User: The target is an M28 family peptidase from Bacteroidota: MKANKESLFQHVKFLTSIYPYRNYKNIESLNKAACYIENEFKKTGLPTSRQQWEAKENIYANIIASYQPEKTNRFIIGAHYDVYKEQPGADDNASSVAGLLELARMLTEHGDKLTYGIDFISFCLEEPPF

The starting binder is a nanobody: QVQLQESGGGLVQAGGSLTLSCAVSGLTSGTNLVGWFRQAPGKEREFVAAIILSNGRPYYTDSVKGRFTISRDNAKNTVFLQMNSLKPEDTAVYYCAATRFEFVIRLTSPGEYDYWGQGTQVTVSS

Predicted starting complex, target first:
Amino acid sequence: MKANKESLFQHVKFLTSIYPYRNYKNIESLNKAACYIENEFKKTGLPTSRQQWEAKENIYANIIASYQPEKTNRFIIGAHYDVYKEQPGADDNASSVAGLLELARMLTEHGDKLTYGIDFISFCLEEPPF
Amino acid sequence: QVQLQESGGGLVQAGGSLTLSCAVSGLTSGTNLVGWFRQAPGKEREFVAAIILSNGRPYYTDSVKGRFTISRDNAKNTVFLQMNSLKPEDTAVYYCAATRFEFVIRLTSPGEYDYWGQGTQVTVSS
Repeated sequence: MKANKESLFQHVKFLTSIYPYRNYKNIESLNKAACYIENEFKKTGLPTSRQQWEAKENIYANIIASYQPEKTNRFIIGAHYDVYKEQPGADDNASSVAGLLELARMLTEHGDKLTYGIDFISFCLEEPPF
Repeated sequence: QVQLQESGGGLVQAGGSLTLSCAVSGLTSGTNLVGWFRQAPGKEREFVAAIILSNGRPYYTDSVKGRFTISRDNAKNTVFLQMNSLKPEDTAVYYCAATRFEFVIRLTSPGEYDYWGQGTQVTVSS
């Protein structure tokens, strides 16, 4: 089982190309990232859901894909998709989101039966200033 | 300095209810997981429930699903464990635990949690 380097690159390229930067102020940019991640999880065939909340009249979301959802013993694997301030966020944290998406794809492709379940969660931290 | 303080333990009859609280201070920003573990006499500490503070997503062990509810207050300073339909086998010391994770965590393993409270006794009489 090997990670697909071209898929990893394309995920990072998509996320870092979103403009304006995908920070807590730029809701449309956050939605583009969230929709992208959700669609990539759905392509794996995993049960995929959103967990949404409202803050300062904006709707934020975490995107969740669940492997073996019936298992109580579970790992959480997570990466945030938002950025702090105005930056493309390749290192923090588009590359980790790319890794998250590729892990979900590789696991479902191999169909391994595990004794535990896994939640793949891409977080929006949405840290407004105080 | 992260600090956890449990409260709300006590004696209750089977079929009754009890709410545990965990006051949480000193957590930094990021993905914080707060959980409840319990230890009955002669047994190992076992996972009960956990919540991701930022989004409120709960997790439960099978034996408590439908009976226990984990939640948090709006300020995210307190985590609650509402325990309904209590059984004698729920008798244990209940511990609040917390950790911050960067990428991966096994939420049911006590060794994954960096911070622990002192524990609160729950006793369910028949």

Where do they meet?

Model: All structures and binding effects here are computed predictions, not measurements. Numbering runs sequentially along each chain rather than by an antibody scheme.

The binder's CDR3 loop lies along a target strand, forming backbone-to-backbone hydrogen bonds with target Arg74, Ile76 and Gly78. CDR2 reaches target Gln51, Ile64 and Asp119, and side chains from the binder's loops cover the hydrophobic target residues Ile76 and Phe123.

User: Binder Leu33 grazes target Ile76, while binder Ile105 packs against it and bonds to its backbone. Does Leu33Glu with Ile105Arg leave binding unchanged?

Model: No, predicted binding drops sharply, and no reliable pose emerges. Placing charges beside a hydrophobic residue is a likely cause, though either replacement could be responsible.

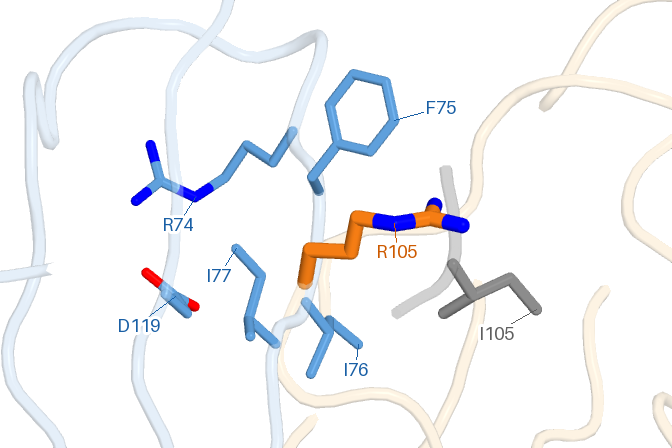
Ile105Arg laid onto the earlier design's pose, with the old side chain gray, the new one orange, and target Arg74, Phe75, Ile76, Ile77 and Asp119 blue. The close-ups each come from a single predicted structure, whose polar contacts are dashed; some don't hold up in repeat predictions, and the text doesn't count them.

User: Binder Ile52 touches target Ile76 and Phe123. Binder Tyr59 lies against target Arg74 and Ile76 and hydrogen-bonds to Asp119. Predict the outcome of Ile52Trp with Tyr59Trp on complex formation.

Model: Complex formation is predicted to be disfavoured. The variant cannot be placed with confidence; the bulky tryptophans may crowd the surface around target Ile76.

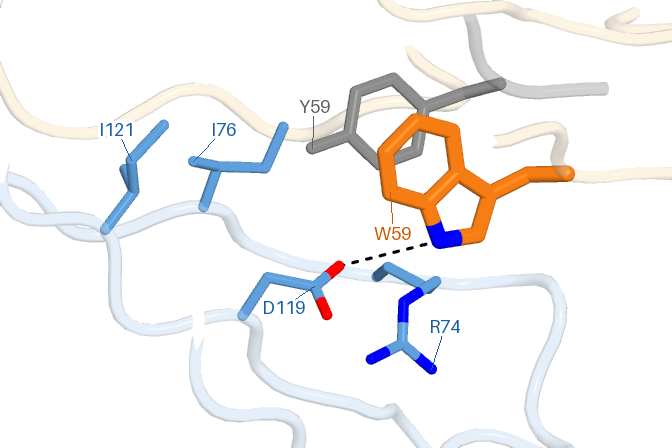
Tyr59Trp with target Arg74, Ile76, Asp119 and Ile121.

User: Binder Ser29 has no steady contact, while Ile105 pairs with the target strand. Is Ser29Lys with Ile105Pro an upgrade or a downgrade?

Model: A large predicted downgrade, with no dependable pose. Proline lacks a backbone amide hydrogen and restricts the chain's shape, so it probably disrupts pairing with target Ile76.

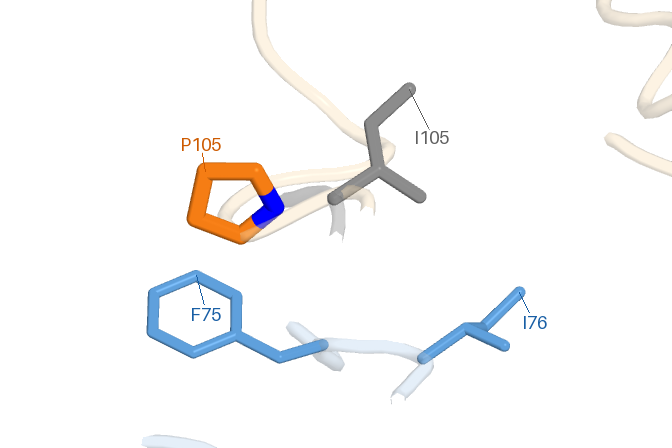
Ile105Pro beside target Phe75 and Ile76.

User: Binder Arg57 touches target Ile64 and forms a salt bridge with Asp119. Binder Phe101 covers target Ile76 and Phe123. Does Arg57Gln with Phe101Asn leave binding unchanged?

Model: No, modelled binding falls steeply, and the pose is uncertain. Losing the charge, the aromatic cover or both could explain it.

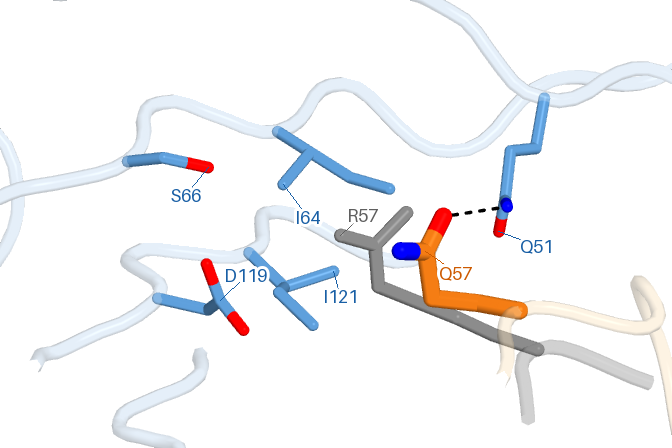
Arg57Gln with target Gln51, Ile64, Ser66 and Asp119.

User: Binder Glu102 only brushes target Gly78. Binder Leu107 pairs with the backbone of target Arg74 and touches Ile76. What do Glu102Leu and Leu107Tyr do to complex formation?

Model: It is predicted to be strongly disfavoured. There is no trustworthy pose to inspect, but tyrosine may be too large for the space beside the strand.

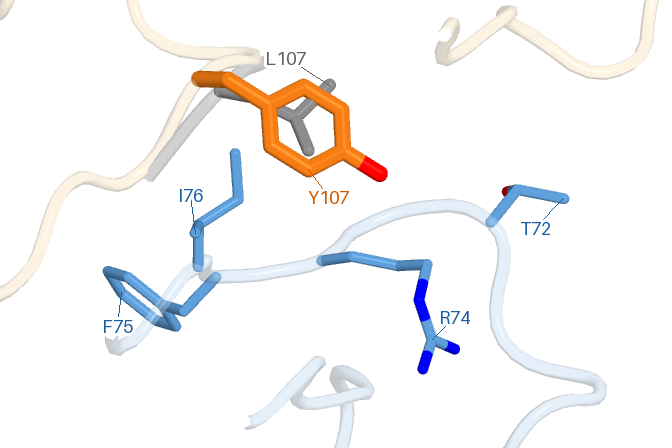
Leu107Tyr near target Thr72, Arg74, Phe75 and Ile76.

User: Neither Ser29 nor Glu112 of the binder touches the target consistently. Is Ser29Phe with Glu112Gln an upgrade or a downgrade?

Model: Neither; a sideways move is predicted. Binder Phe29 reaches target Leu125 and Pro128, while binder Gln112 still has no steady partner. The extra peripheral packing seems to add little, and the starting design remains the baseline.

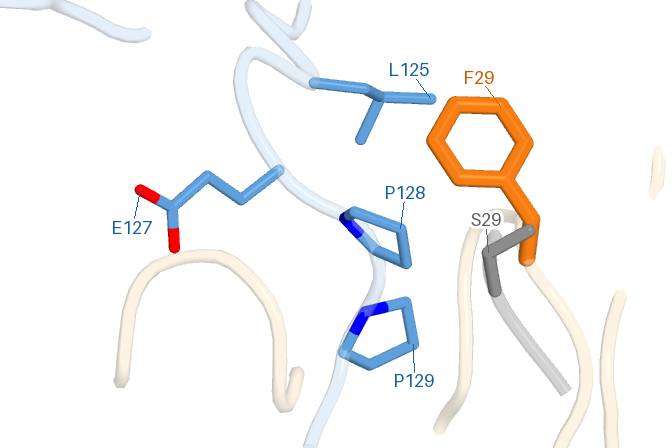
Ser29Phe with target Leu125, Glu127, Pro128 and Pro129.

User: Binder Phe101 and Ile105 both rest against target Ile76. Does Phe101Tyr with Ile105Gln leave binding unchanged?

Model: No, binding is expected to be much weaker, and no clear pose forms. Both replacements add polar groups, which may be costly to bury against a hydrophobic surface.

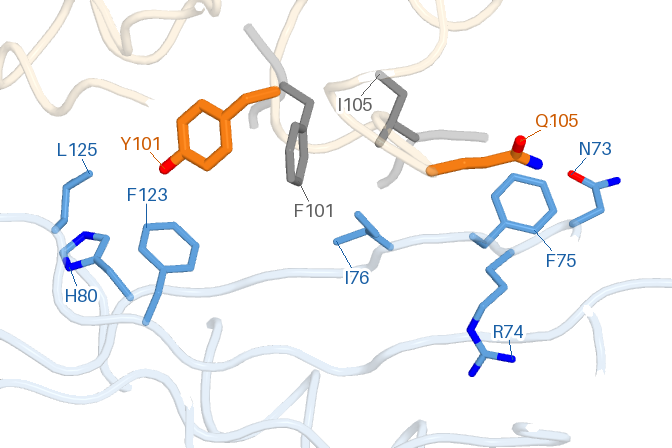
Phe101Tyr and Ile105Gln with target Arg74, Phe75, Ile76 and Phe123.

User: Binder Arg106 leans on target Phe75. Predict the effect of Arg106His on complex formation.

Model: Complex formation is predicted to be favoured. Histidine keeps the contact with target Phe75 and adds a hydrogen bond to target Asn73. Its compact, polar ring plausibly suits both neighbours better than the long arginine does. Arg106His enters the baseline.

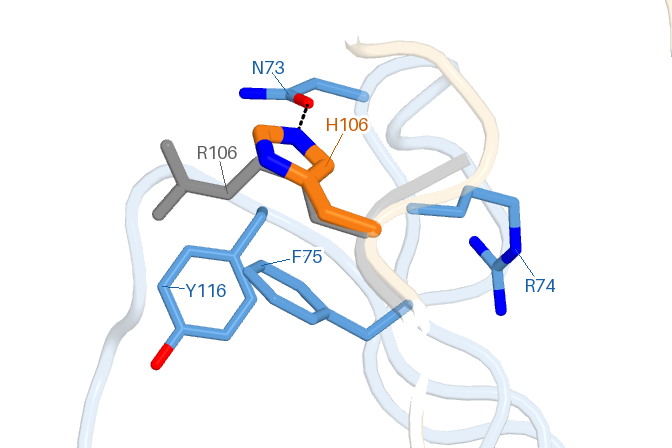
Arg106His among target Asn73, Arg74, Phe75 and Tyr116.

User: Binder Val104 touches target Ile77, and binder Thr108 hydrogen-bonds to target Asn73. Is Val104Ile with Thr108Asn an upgrade or a downgrade?

Model: A predicted upgrade. The larger Ile104 spans target Phe75 and Ile77, while binder Asn108 bonds to the backbone of target Thr72 and Arg74 and rests on Asn73. Wider packing and the new hydrogen bonds may each help. Both replacements carry forward.

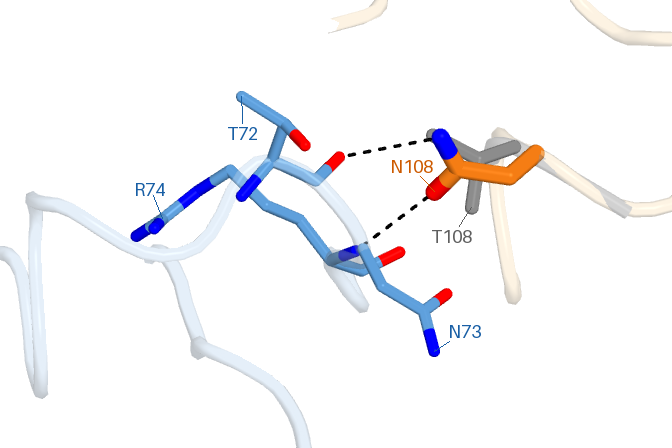
Thr108Asn beside target Thr72, Asn73 and Arg74.

User: Binder Phe103 touches target Ile77 and pairs with the backbone of Gly78. Binder Leu107 sits against target Arg74 and Ile76. Does Phe103Arg with Leu107Arg leave binding unchanged?

Model: No, computed binding falls sharply, leaving no reliable pose. Charged side chains probably suit these hydrophobic contacts poorly, and binder Arg107 may also repel target Arg74.

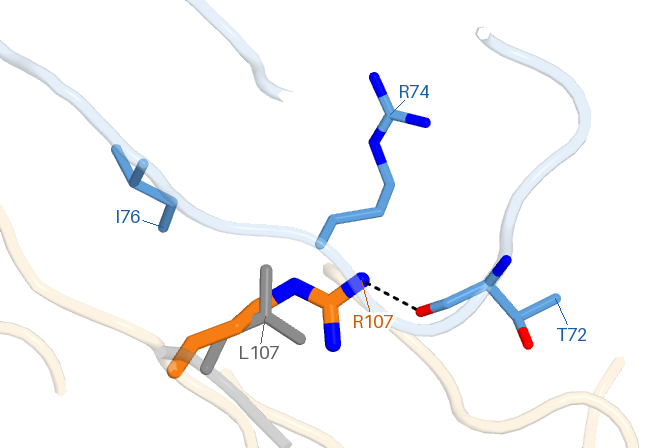
Leu107Arg with target Thr72, Arg74 and Ile76.

User: In the baseline, binder Arg57 touches target Gln51 and Ile64 and makes its salt bridge to Asp119. How does Arg57Leu affect complex formation?

Model: It is predicted to leave complex formation about the same, so the baseline keeps arginine. Leucine retains the packing without the salt bridge, suggesting the charge is dispensable. That casts suspicion on Phe101Asn in the earlier Arg57Gln variant, although glutamine may not pack as leucine does.

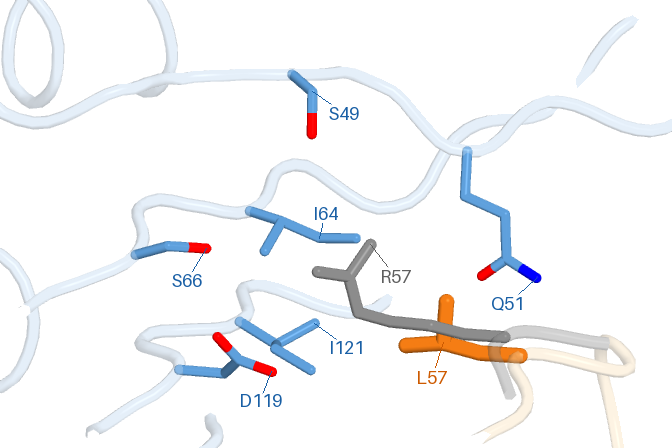
Arg57Leu near target Gln51, Ile64, Ser66 and Asp119.

User: Binder Tyr59 contacts target Arg74, Ile76 and Asp119, and binder Ile104 spans target Phe75 and Ile77. Is Tyr59Ile with Ile104Val an upgrade or a downgrade?

Model: A downgrade is expected. Binder Ile59 keeps only target Ile76, and binder Val104 only target Ile77. Elsewhere, binder Ile52, Asn55 and Asp62 lose contacts with target Ile76, Gln51 and Thr72, respectively. The smaller side chains appear to loosen the wider interface.

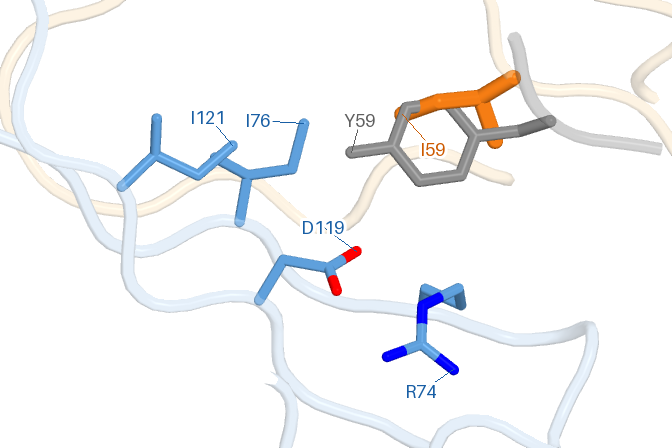
Tyr59Ile with target Arg74, Ile76, Asp119 and Ile121.

User: Binder Asn55 hydrogen-bonds to target Gln51 and touches Trp53. Binder Leu107 still lies on target Arg74 and Ile76. Does Asn55Ile with Leu107Val leave binding unchanged?

Model: No, predicted binding goes up. Binder Ile55 has a backbone hydrogen bond to target Gln51 and packs against both Gln51 and Phe123. Binder Val107 preserves leucine's contacts, and binder Phe103 now reaches target Leu103. Better hydrophobic coverage is a plausible reason, though neither replacement can take sole credit. This variant becomes the baseline.

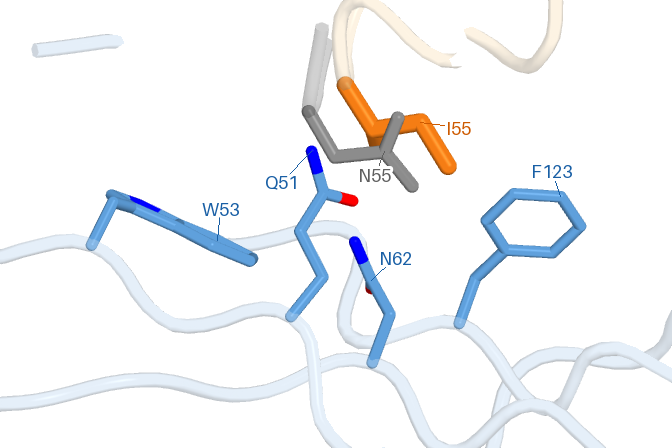
Asn55Ile among target Gln51, Trp53, Asn62 and Phe123.

User: Binder Leu33 skims target Ile76, and binder His106 engages target Asn73 and Phe75. Predict the outcome of Leu33Trp with His106Asp.

Model: Complex formation is predicted to be strongly disfavoured. Binder Trp33 presses against target Ile76, while binder Asp106 keeps target Phe75 but loses the bond to Asn73. Despite some gains elsewhere, binder Thr31, Ile52 and Phe103 lose their packing with target Phe123, Ile76 and Ile77, respectively. Tryptophan may displace its neighbours, compounding the lost hydrogen bond.

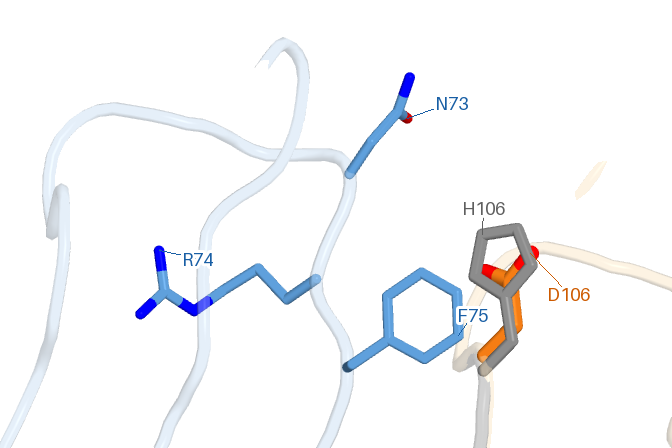
His106Asp beside target Asn73, Arg74 and Phe75.

User: Binder Ile55 touches target Gln51 and Phe123, and binder Asn108 bonds to the backbone of target Thr72 and Arg74. Is Ile55Val with Asn108Tyr an upgrade or a downgrade?

Model: A modelled downgrade. Binder Val55 keeps target Gln51 but trades Phe123 for Trp53 and Asn62. Binder Tyr108 bonds to target Thr72 and touches Asn73, but lacks asparagine's bonds to the backbone. Either loss could outweigh the new contacts.

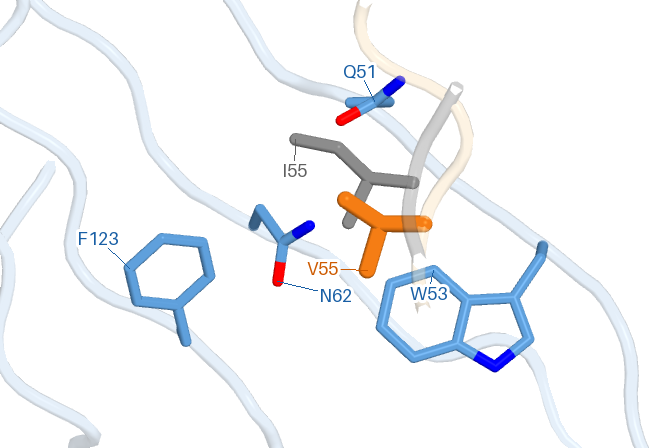
Ile55Val with target Gln51, Trp53, Asn62 and Phe123.

User: Binder Tyr59 lies across target Arg74, Ile76 and Asp119, and binder Phe103 touches target Ile77 and Leu103. Does Tyr59Arg with Phe103Tyr leave binding unchanged?

Model: No, predicted binding is far weaker. Binder Arg59 forms a salt bridge with target Asp119, but leaves Ile76 and sits near the like charge of target Arg74. Binder Tyr103 keeps its backbone bond to target Gly78 while losing its packing. Repulsion and lost hydrophobic contact probably outweigh the salt bridge and binder Ile55's added contacts with target Asn62 and Ile121.

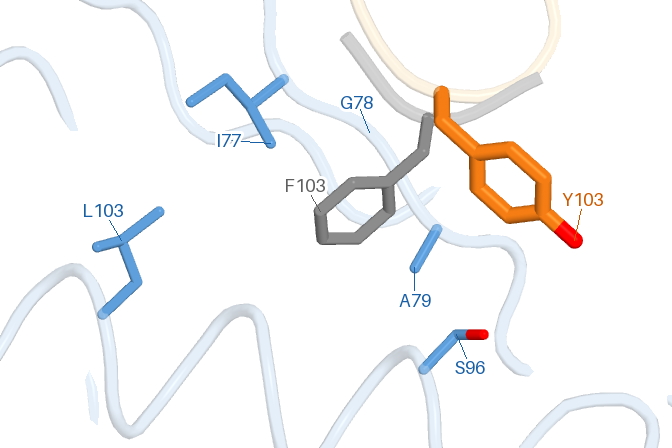
Phe103Tyr near target Ile77, Gly78, Ala79, Ser96 and Leu103.

User: Which design comes out best overall?

Model: The variant carrying Asn55Ile, Val104Ile, Arg106His, Leu107Val and Thr108Asn, which has a confidently modelled interface and is predicted to bind far better than the start: QVQLQESGGGLVQAGGSLTLSCAVSGLTSGTNLVGWFRQAPGKEREFVAAIILSIGRPYYTDSVKGRFTISRDNAKNTVFLQMNSLKPEDTAVYYCAATRFEFIIHVNSPGEYDYWGQGTQVTVSS

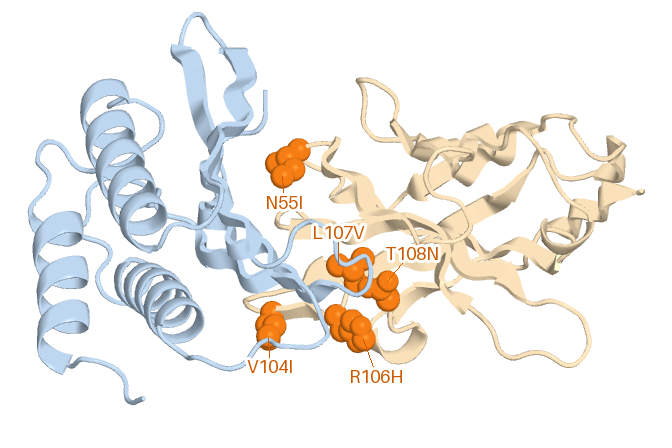
The whole final complex, with the target pale blue, the binder pale orange and side chains that differ from the start as orange spheres.

User: What does this target want from a binder?

Model: The predictions favour a CDR3 whose backbone at 103, 105 and 107 pairs with target Gly78, Ile76 and Arg74. Hydrophobic side chains flank that pairing: binder Phe101, Ile105 and Val107 cover target Ile76, while binder Phe103 and Ile104 meet target Ile77. At the strand's polar end, binder His106 and Asn108 supply hydrogen bonds.

In CDR2, they favour isoleucine at 52 and 55, against target Ile76 and Phe123, and tyrosine at 59, which both packs and bonds to target Asp119. Binder position 57 accepts arginine or leucine, while the changes at 29 and 112 offer no evident gain.

Most replacements come in pairs, so individual blame is tentative. Still, the predictions argue against added charge or polarity at binder 101, 103, 105 and 107, proline within the paired strand, arginine beside target Arg74, and bulky aromatic rings at binder 33, 52 and 107.